Side-chain preferences of a minibinder against a TPM domain-containing protein

The starting design was a 67-residue minibinder that laid four strands and their adjoining loops against a TPM domain-containing protein from Actinomycetota. All structures and binding effects described here were computed, and none was tested by experiment.

Target sequence: MAGELKPLRARQERQVGRAVHEAEESTGLQICVYLGPGGEDPRRHAEQLFVTRGLHERPAVLVLVAPDARQVEIVTAADARQRVTDADAQGVVTLMTQRFAAGDLIGGLLAGIAKIADAAGPGQGSGEELPDLLQG

Starting binder sequence: RKFSPAKILDIYLITLEDGSEYVAYLIESGGELKVVARKVTKHSGMELYTLKEFKKEFPNIKKIEKQ

The two are predicted to dock like this:
């Protein structure tokens, strides 16, 4: 019970899903958002999710979000790292965690996704899409 | 909607002779063994290697610690 993140409401889930789809369309990256507990080692957790979902095989970005703990972790494939640099990722993390601290979960998610897309710039994708929002 | 999942078999912390450290995930994907690794810095990029590529790119390993 304690430590479990409740799912977004259906309307919010659709808002985030649309934002991710739009970002994927414009950038050509696969973008996956996981909303759930970060655990004791959120970086390791994010990397395990990235690998087990096969994101390492494509130009992809995974964003793990644990808003109650103000934890955001961003994992990139090598191809995506050239477009979304470590500095860009740090800016996204800062933006999102500031919004979460202000109680704005949806705004933080939407702004973070948009900032990733802005950093990556326009591009062409593989044409294959995975589920874009995961809730844990 | 599709993805290419992988099974993580082991996770290692690798230290090279120059002191640099990497996290390496030994995985099975599509019936093949592969390695996904990244430098243990703040940098986010993860690189995929076949086993042959991994040995070629990391010939000077000082220490390997199973996680």
């Amino acid at each position: 019970m304690a430590g479990e993140l409740k799912p977004l409401r259906a309307r919010q889930e659709r808002q985030v899903g649309r934002a991710v789809h739009e970002a994927e369309e414009s950038t050509g990256l696969q973008i996956c958002v996981y909303l759930g507990p970060g655990g004791e080692d959120p970086r390791r957790h994010a990397e395990q999710l990235f690998v087990t979902r096969g994101l390492h095989e494509r130009p992809a970005v995974l964003v793990l979000v644990a808003p109650d703990a103000r934890q955001v972790e961003i994992v990139t494939a090598a191809d995506a790292r050239q477009r979304v640099t470590d500095a860009d990722a740090q800016g996204v993390v800062t933006l999102m965690t500031q919004r979460f601290a202000a109680g704005d979960l949806i705004g933080g998610l939407l702004a973070g996704i948009a900032k990733i897309a802005d950093a990556a710039g326009p591009g062409q994708g593989s044409g294959e899409e995975l589920p874009d929002l995961l809730q844990g | 909607r599709k993805f290419s999942p992988a099974k993580i078999l082991d996770i290692y912390l690798i230290t090279l002779e120059d002191g640099s450290e990497y996290v390496a995930y030994l995985i099975e994907s599509g019936g093949e063994l592969k390695v996904v690794a990244r430098k243990v810095t703040k940098h986010s990029g993860m690189e995929l290697y076949t086993l042959k590529e991994f040995k070629k790119e990391f010939p000077n390993i000082k220490k390997i610690e199973k996680q």

The binder's sheet covered a largely helical stretch of the target. Binder I8, I27 and V36 gathered around target V51, while binder Y25 and R38 made polar contacts with target E47. On one flank, the backbone of binder M46 paired with a target strand at T76. On the other, the binder's N-terminal loop was hydrogen-bonded through A6 to target T52. Each variant was made from and compared with the baseline, the best design up to that point.

The first variant, F3W+I27Q, altered a loop residue resting on target L130 and a second-strand residue lying against target V51 and H56. Compared with the baseline, it produced looser predicted binding and was dropped. No reliable placement on the target emerged. A polar glutamine may have suited V51 poorly, although the bulkier tryptophan could also have contributed.

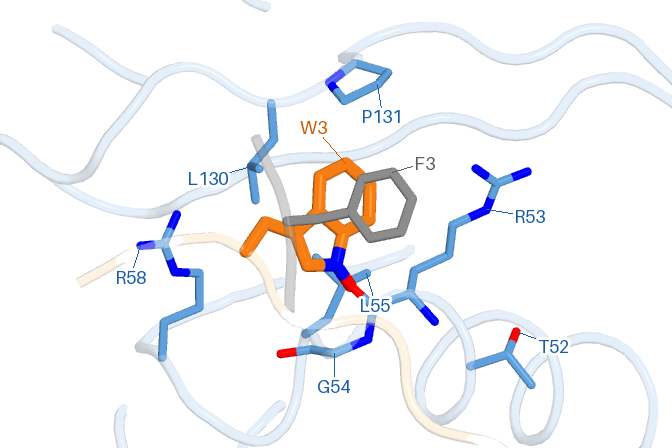
The F3W swap near target G54, R58 and L130, with the old side chain gray, the new one orange and target residues blue. Dashes in these pictures mark polar contacts in a single prediction; the text counts only contacts that most of the models share.

M46I changed the fourth-strand methionine, whose side chain touched target E47, F50 and V75. With this swap, the binder was predicted to bind about as before, so methionine stayed. Isoleucine kept target F50, V75 and the backbone pairing with T76, while a backbone bond to R81 replaced that to A78. A branched hydrophobic residue apparently served about as well.

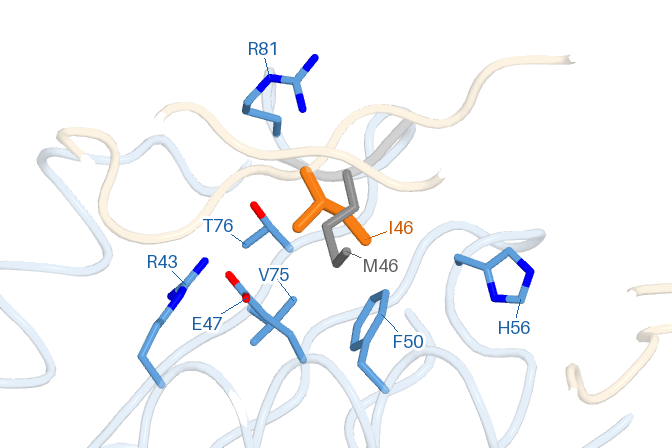
The M46I swap beside target E47, F50, V75 and T76.

F3N replaced the phenylalanine on target L130 with a small amide. Modeling suggested that the binder gained affinity, and this variant became the baseline. Asparagine left L130, formed hydrogen bonds with target Q30 and R58, and settled against G54. The loop probably profited more from these polar partners than from its former hydrophobic contact.

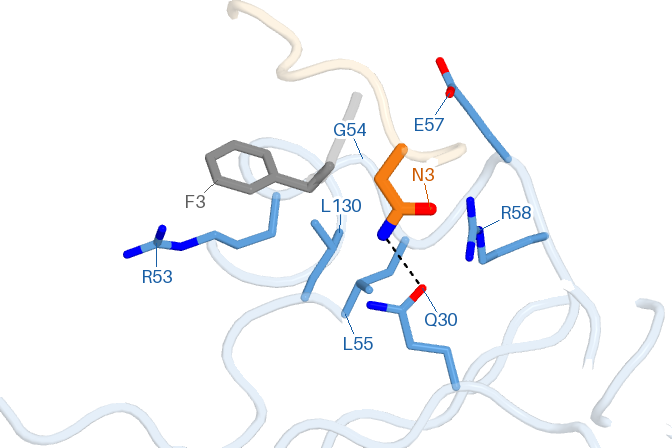
The F3N swap among target Q30, G54, R58 and L130.

N3L+H43F exchanged that hydrogen-bonding asparagine along with a loop histidine that only grazed target R43 and D86. The pair produced roughly equivalent predicted binding and was not kept. Leucine touched target R58 without the hydrogen bonds, and phenylalanine leaned on target D86. A loss at one site may have offset a gain at the other.

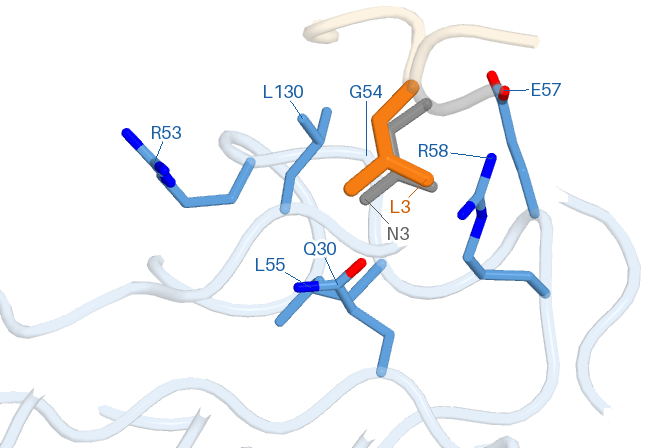
The N3L swap near target Q30, G54 and R58.

In I8K+V23A, the first-strand isoleucine had lain against target Q48, V51 and T52, whereas the second-strand valine had scarcely reached target R44 and E47. Once both were swapped, the binder was predicted to bind far more loosely, and the baseline stood. Its position on the target became uncertain. Placing a charge in a hydrophobic contact was a plausible cause, though alanine might also have weakened the binder's own packing.

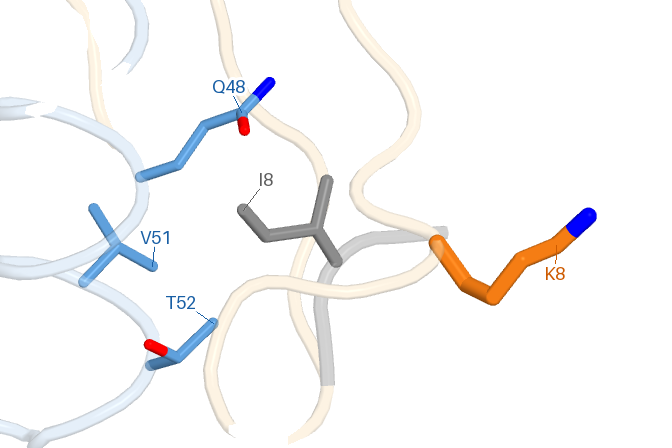
The I8K swap, laid onto the earlier design's pose, with target Q48, V51 and T52.

A6Y+L48F enlarged the loop alanine, which touched target V51 and bonded to the T52 backbone, and a fourth-strand leucine on target H56. Modeling indicated a loss of affinity, and the variant was set aside. Phenylalanine still met H56, but tyrosine lay against target G54, H56 and E57, hydrogen-bonding to E57. The T52 bond vanished, as did the hydrogen bonds of binder N3, suggesting that the loop had been displaced.

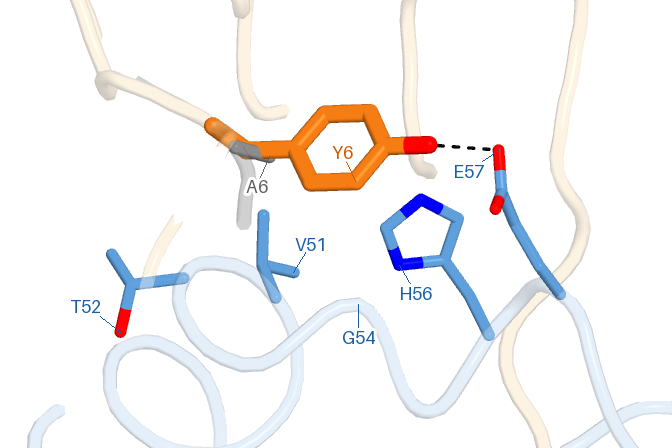
The A6Y swap alongside target V51, T52, H56 and E57.

P5H+R38L replaced a loop proline in marginal contact with target T52 and the third-strand arginine that formed a salt bridge with target E47. Relative to the baseline, predicted binding was looser, and neither swap was retained. Histidine reached target R53, and leucine still touched E47. Losing the salt bridge may have outweighed any relief of repulsion from nearby target R43, although the swaps were not tested separately.

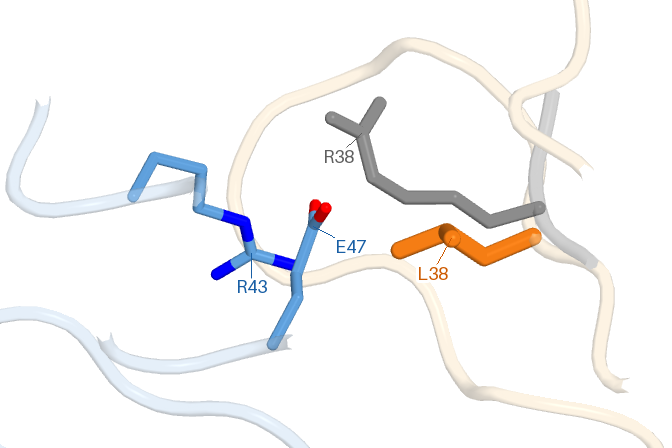
The R38L swap facing target R43 and E47.

M46N put a short polar residue where methionine met target E47 and V75 and paired with the backbone of T76 and A78. With asparagine in place, the binder was expected to bind far more loosely, and the swap was rejected. No dependable bound arrangement was found. Since isoleucine had been tolerated, the site seemed to need a hydrophobic side chain.

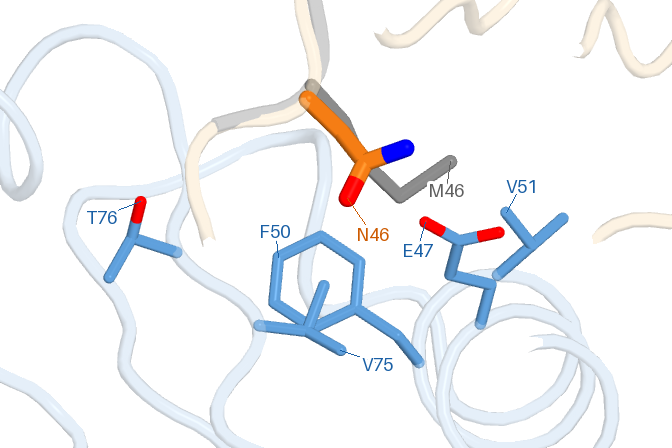
The M46N swap near target E47, F50 and V75.

K34R altered a third-strand lysine that just brushed target E57. Modeling suggested that the binder retained its affinity, and lysine remained. Arginine found no lasting partner on the target, consistent with a peripheral position where either positive side chain would do.

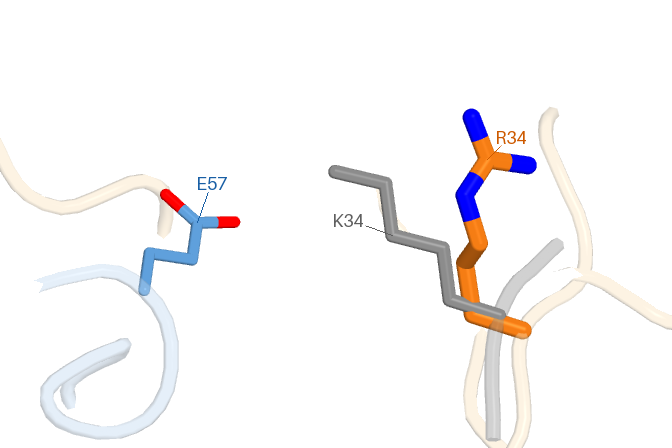
The K34R swap next to target E57.

M46L returned to the methionine lying against target E47 and V75. Set against the baseline, it gave about the same predicted binding and was not carried forward. Leucine contacted target E47, F50 and V75 and preserved the backbone pairing with T76. Together with isoleucine and asparagine, it implied that hydrophobic character mattered more here than exact shape.

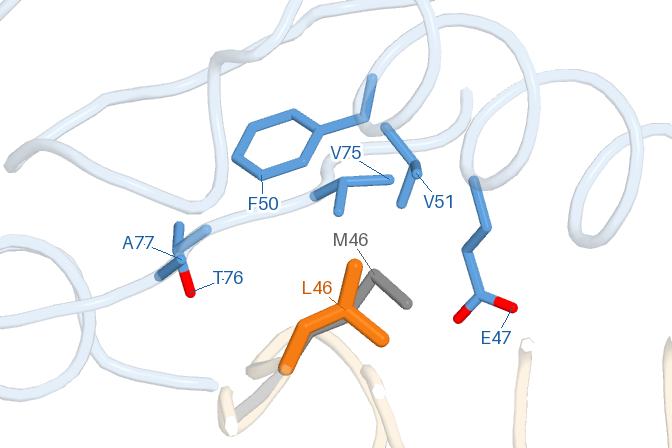
The M46L swap among target E47, F50, V75 and T76.

I8M+I27Q changed both isoleucines flanking target V51, one also touching Q48 and T52 and the other H56. Carrying these swaps, the binder was predicted to bind much more loosely, and the variant was discarded. It could not be placed with confidence. Both variants containing I27Q had now fared poorly, which cast suspicion on a polar residue there without isolating its effect.

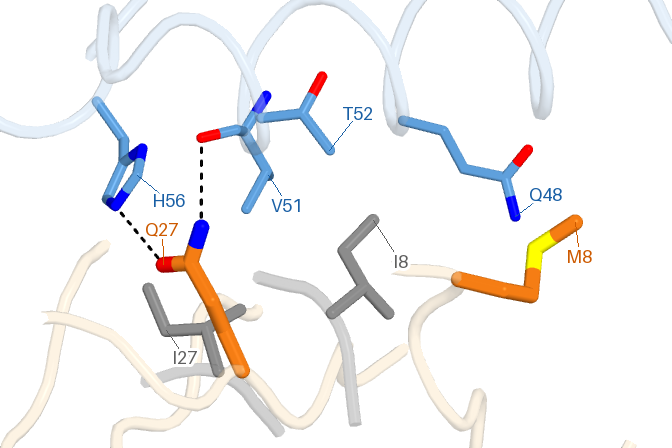
The I8M and I27Q swaps around target Q48, V51, T52 and H56.

I8M+H43E combined the same swap over target Q48, V51 and T52 with an acid in place of the histidine at the fringe of target R43 and D86. Modeling pointed to a large loss of affinity, so the baseline held. Again there were no trustworthy contacts to inspect. Flexible methionine may have fitted the helix less well than isoleucine, or glutamate may have been repelled by D86.

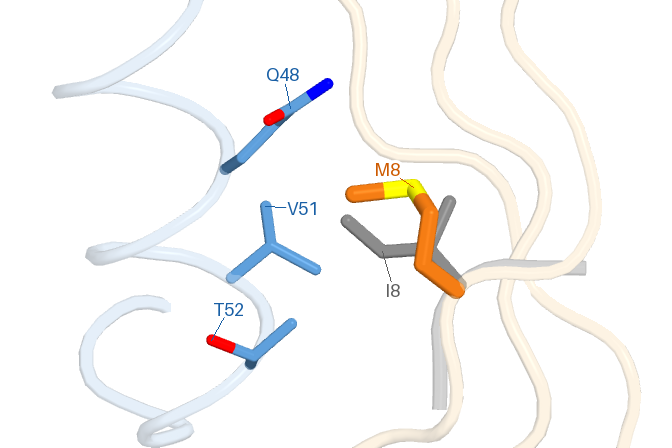
The I8M swap against target Q48, V51 and T52.

H43F+G45R changed that lightly engaged histidine and a glycine in the same loop that hardly reached target T76, R81 and D86. Compared with the baseline, the pair produced far tighter predicted binding and was adopted. Phenylalanine lay along a target helix at D86, A89, Q90 and V93. Arginine formed a salt bridge with target D86 and a hydrogen bond to the R81 backbone, while binder T41 and K42 gained backbone bonds to target R43. H43F had brought no net gain alongside N3L, so arginine may have helped seat the ring, but the credit could not be divided.

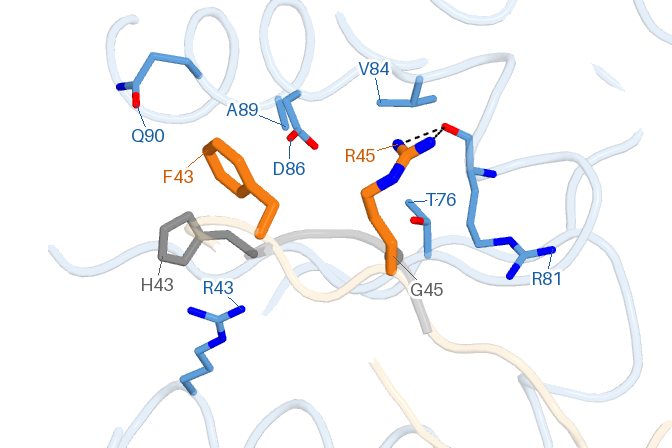
The H43F and G45R swaps with target R43, R81, D86, A89 and Q90.

A6N+K42W replaced the alanine at target V51 and T52 and a loop lysine hydrogen-bonded to target Q90 and, through its backbone, R43. Once these swaps were made, the binder was predicted to bind far more loosely, and both were dropped. Asparagine touched T52 without the backbone bond, and tryptophan kept only the bond to R43. Binder N3 also lost target Q30 and G54, as it had with A6Y+L48F, hinting that larger residues at position 6 disturbed the N-terminal loop.

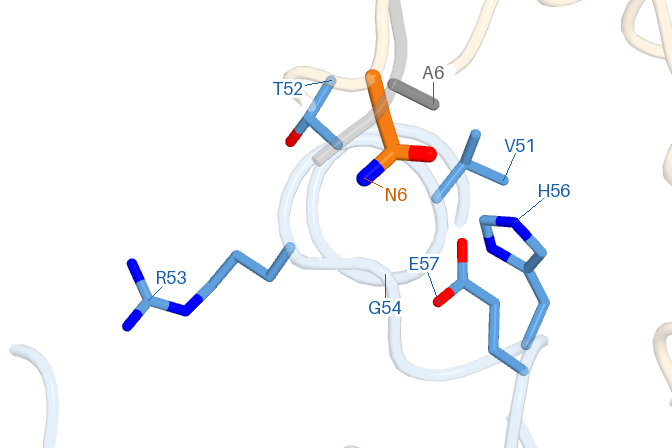
The A6N swap near target V51, T52 and G54.

S44I removed the hydroxyl of a loop serine that hydrogen-bonded to target R43 and E47, touched V75 and paired with the T76 backbone. Modeling suggested that the binder lost a great deal of affinity, and serine was kept. Isoleucine preserved the backbone pairing but lost the bonds to R43 and E47, and binder F43 slipped off target V93. Hydrophobic bulk apparently could not replace a small polar group between these charged residues.

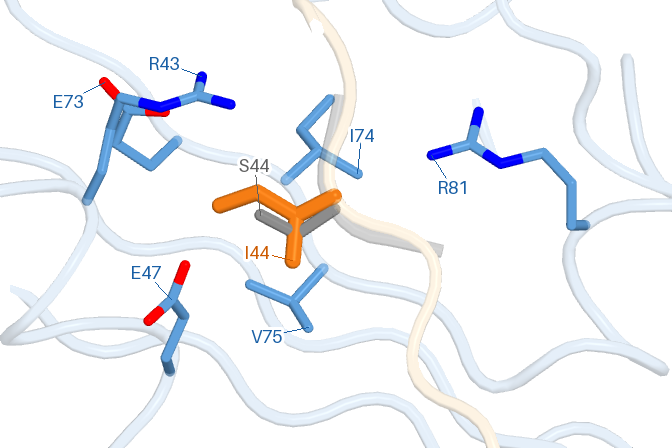
The S44I swap beside target R43, E47 and V75.

K42G+E47Q changed the loop lysine bonded to target R43 and Q90, together with the binder's own E47, a fourth-strand residue in a salt bridge with target R81. Against the baseline, the variant gave tighter predicted binding and was adopted. Glycine kept the backbone bond to R43 and glutamine rested on target A78, but the Q90 bond and the salt bridge were gone. The contacts did not readily explain the gain, although glycine may have eased strain in the loop.

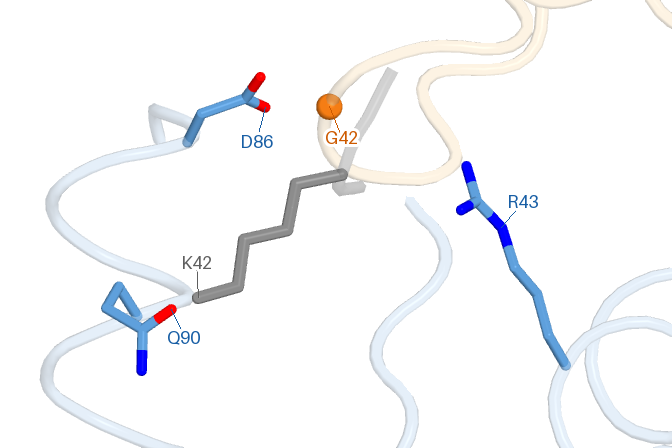
The K42G swap near target R43, D86 and Q90.

The best design overall therefore carried F3N+K42G+H43F+G45R+E47Q. Its interface was modeled with confidence, and its predicted binding was far stronger than that of the starting design.

Final binder sequence: RKNSPAKILDIYLITLEDGSEYVAYLIESGGELKVVARKVTGFSRMQLYTLKEFKKEFPNIKKIEKQ

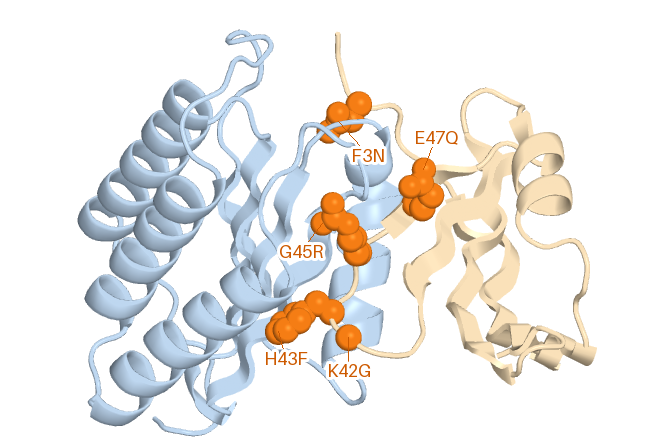
The final complex, with the target pale blue, the binder pale orange and side chains that differ from the start as orange spheres.

Taken together, the predictions favored a hydrophobic center held between two well-attached loops. Binder I8, I27 and V36 covered the target surface around V51 and H56, and binder position 46 needed a hydrophobic residue, whether methionine, isoleucine or leucine, against target F50 and V75. Target E47 was met by polar partners in binder Y25, R38 and S44. In the N-terminal loop, the models preferred asparagine at position 3 and a small alanine at position 6. In the other loop, they favored phenylalanine at 43 on the target helix from D86 to V93, paired with arginine at 45, which in the final model touched target A78 and bonded to the V84 backbone. Glycine at binder position 42 and glutamine at 47 were likewise favored as a pair.

The clearest changes to avoid were a short polar residue at binder position 46 and a bulky hydrophobic one at 44. On the less direct evidence of combined swaps, the predictions also argued against replacing I8, making position 27 polar, enlarging A6 or removing the charge of R38.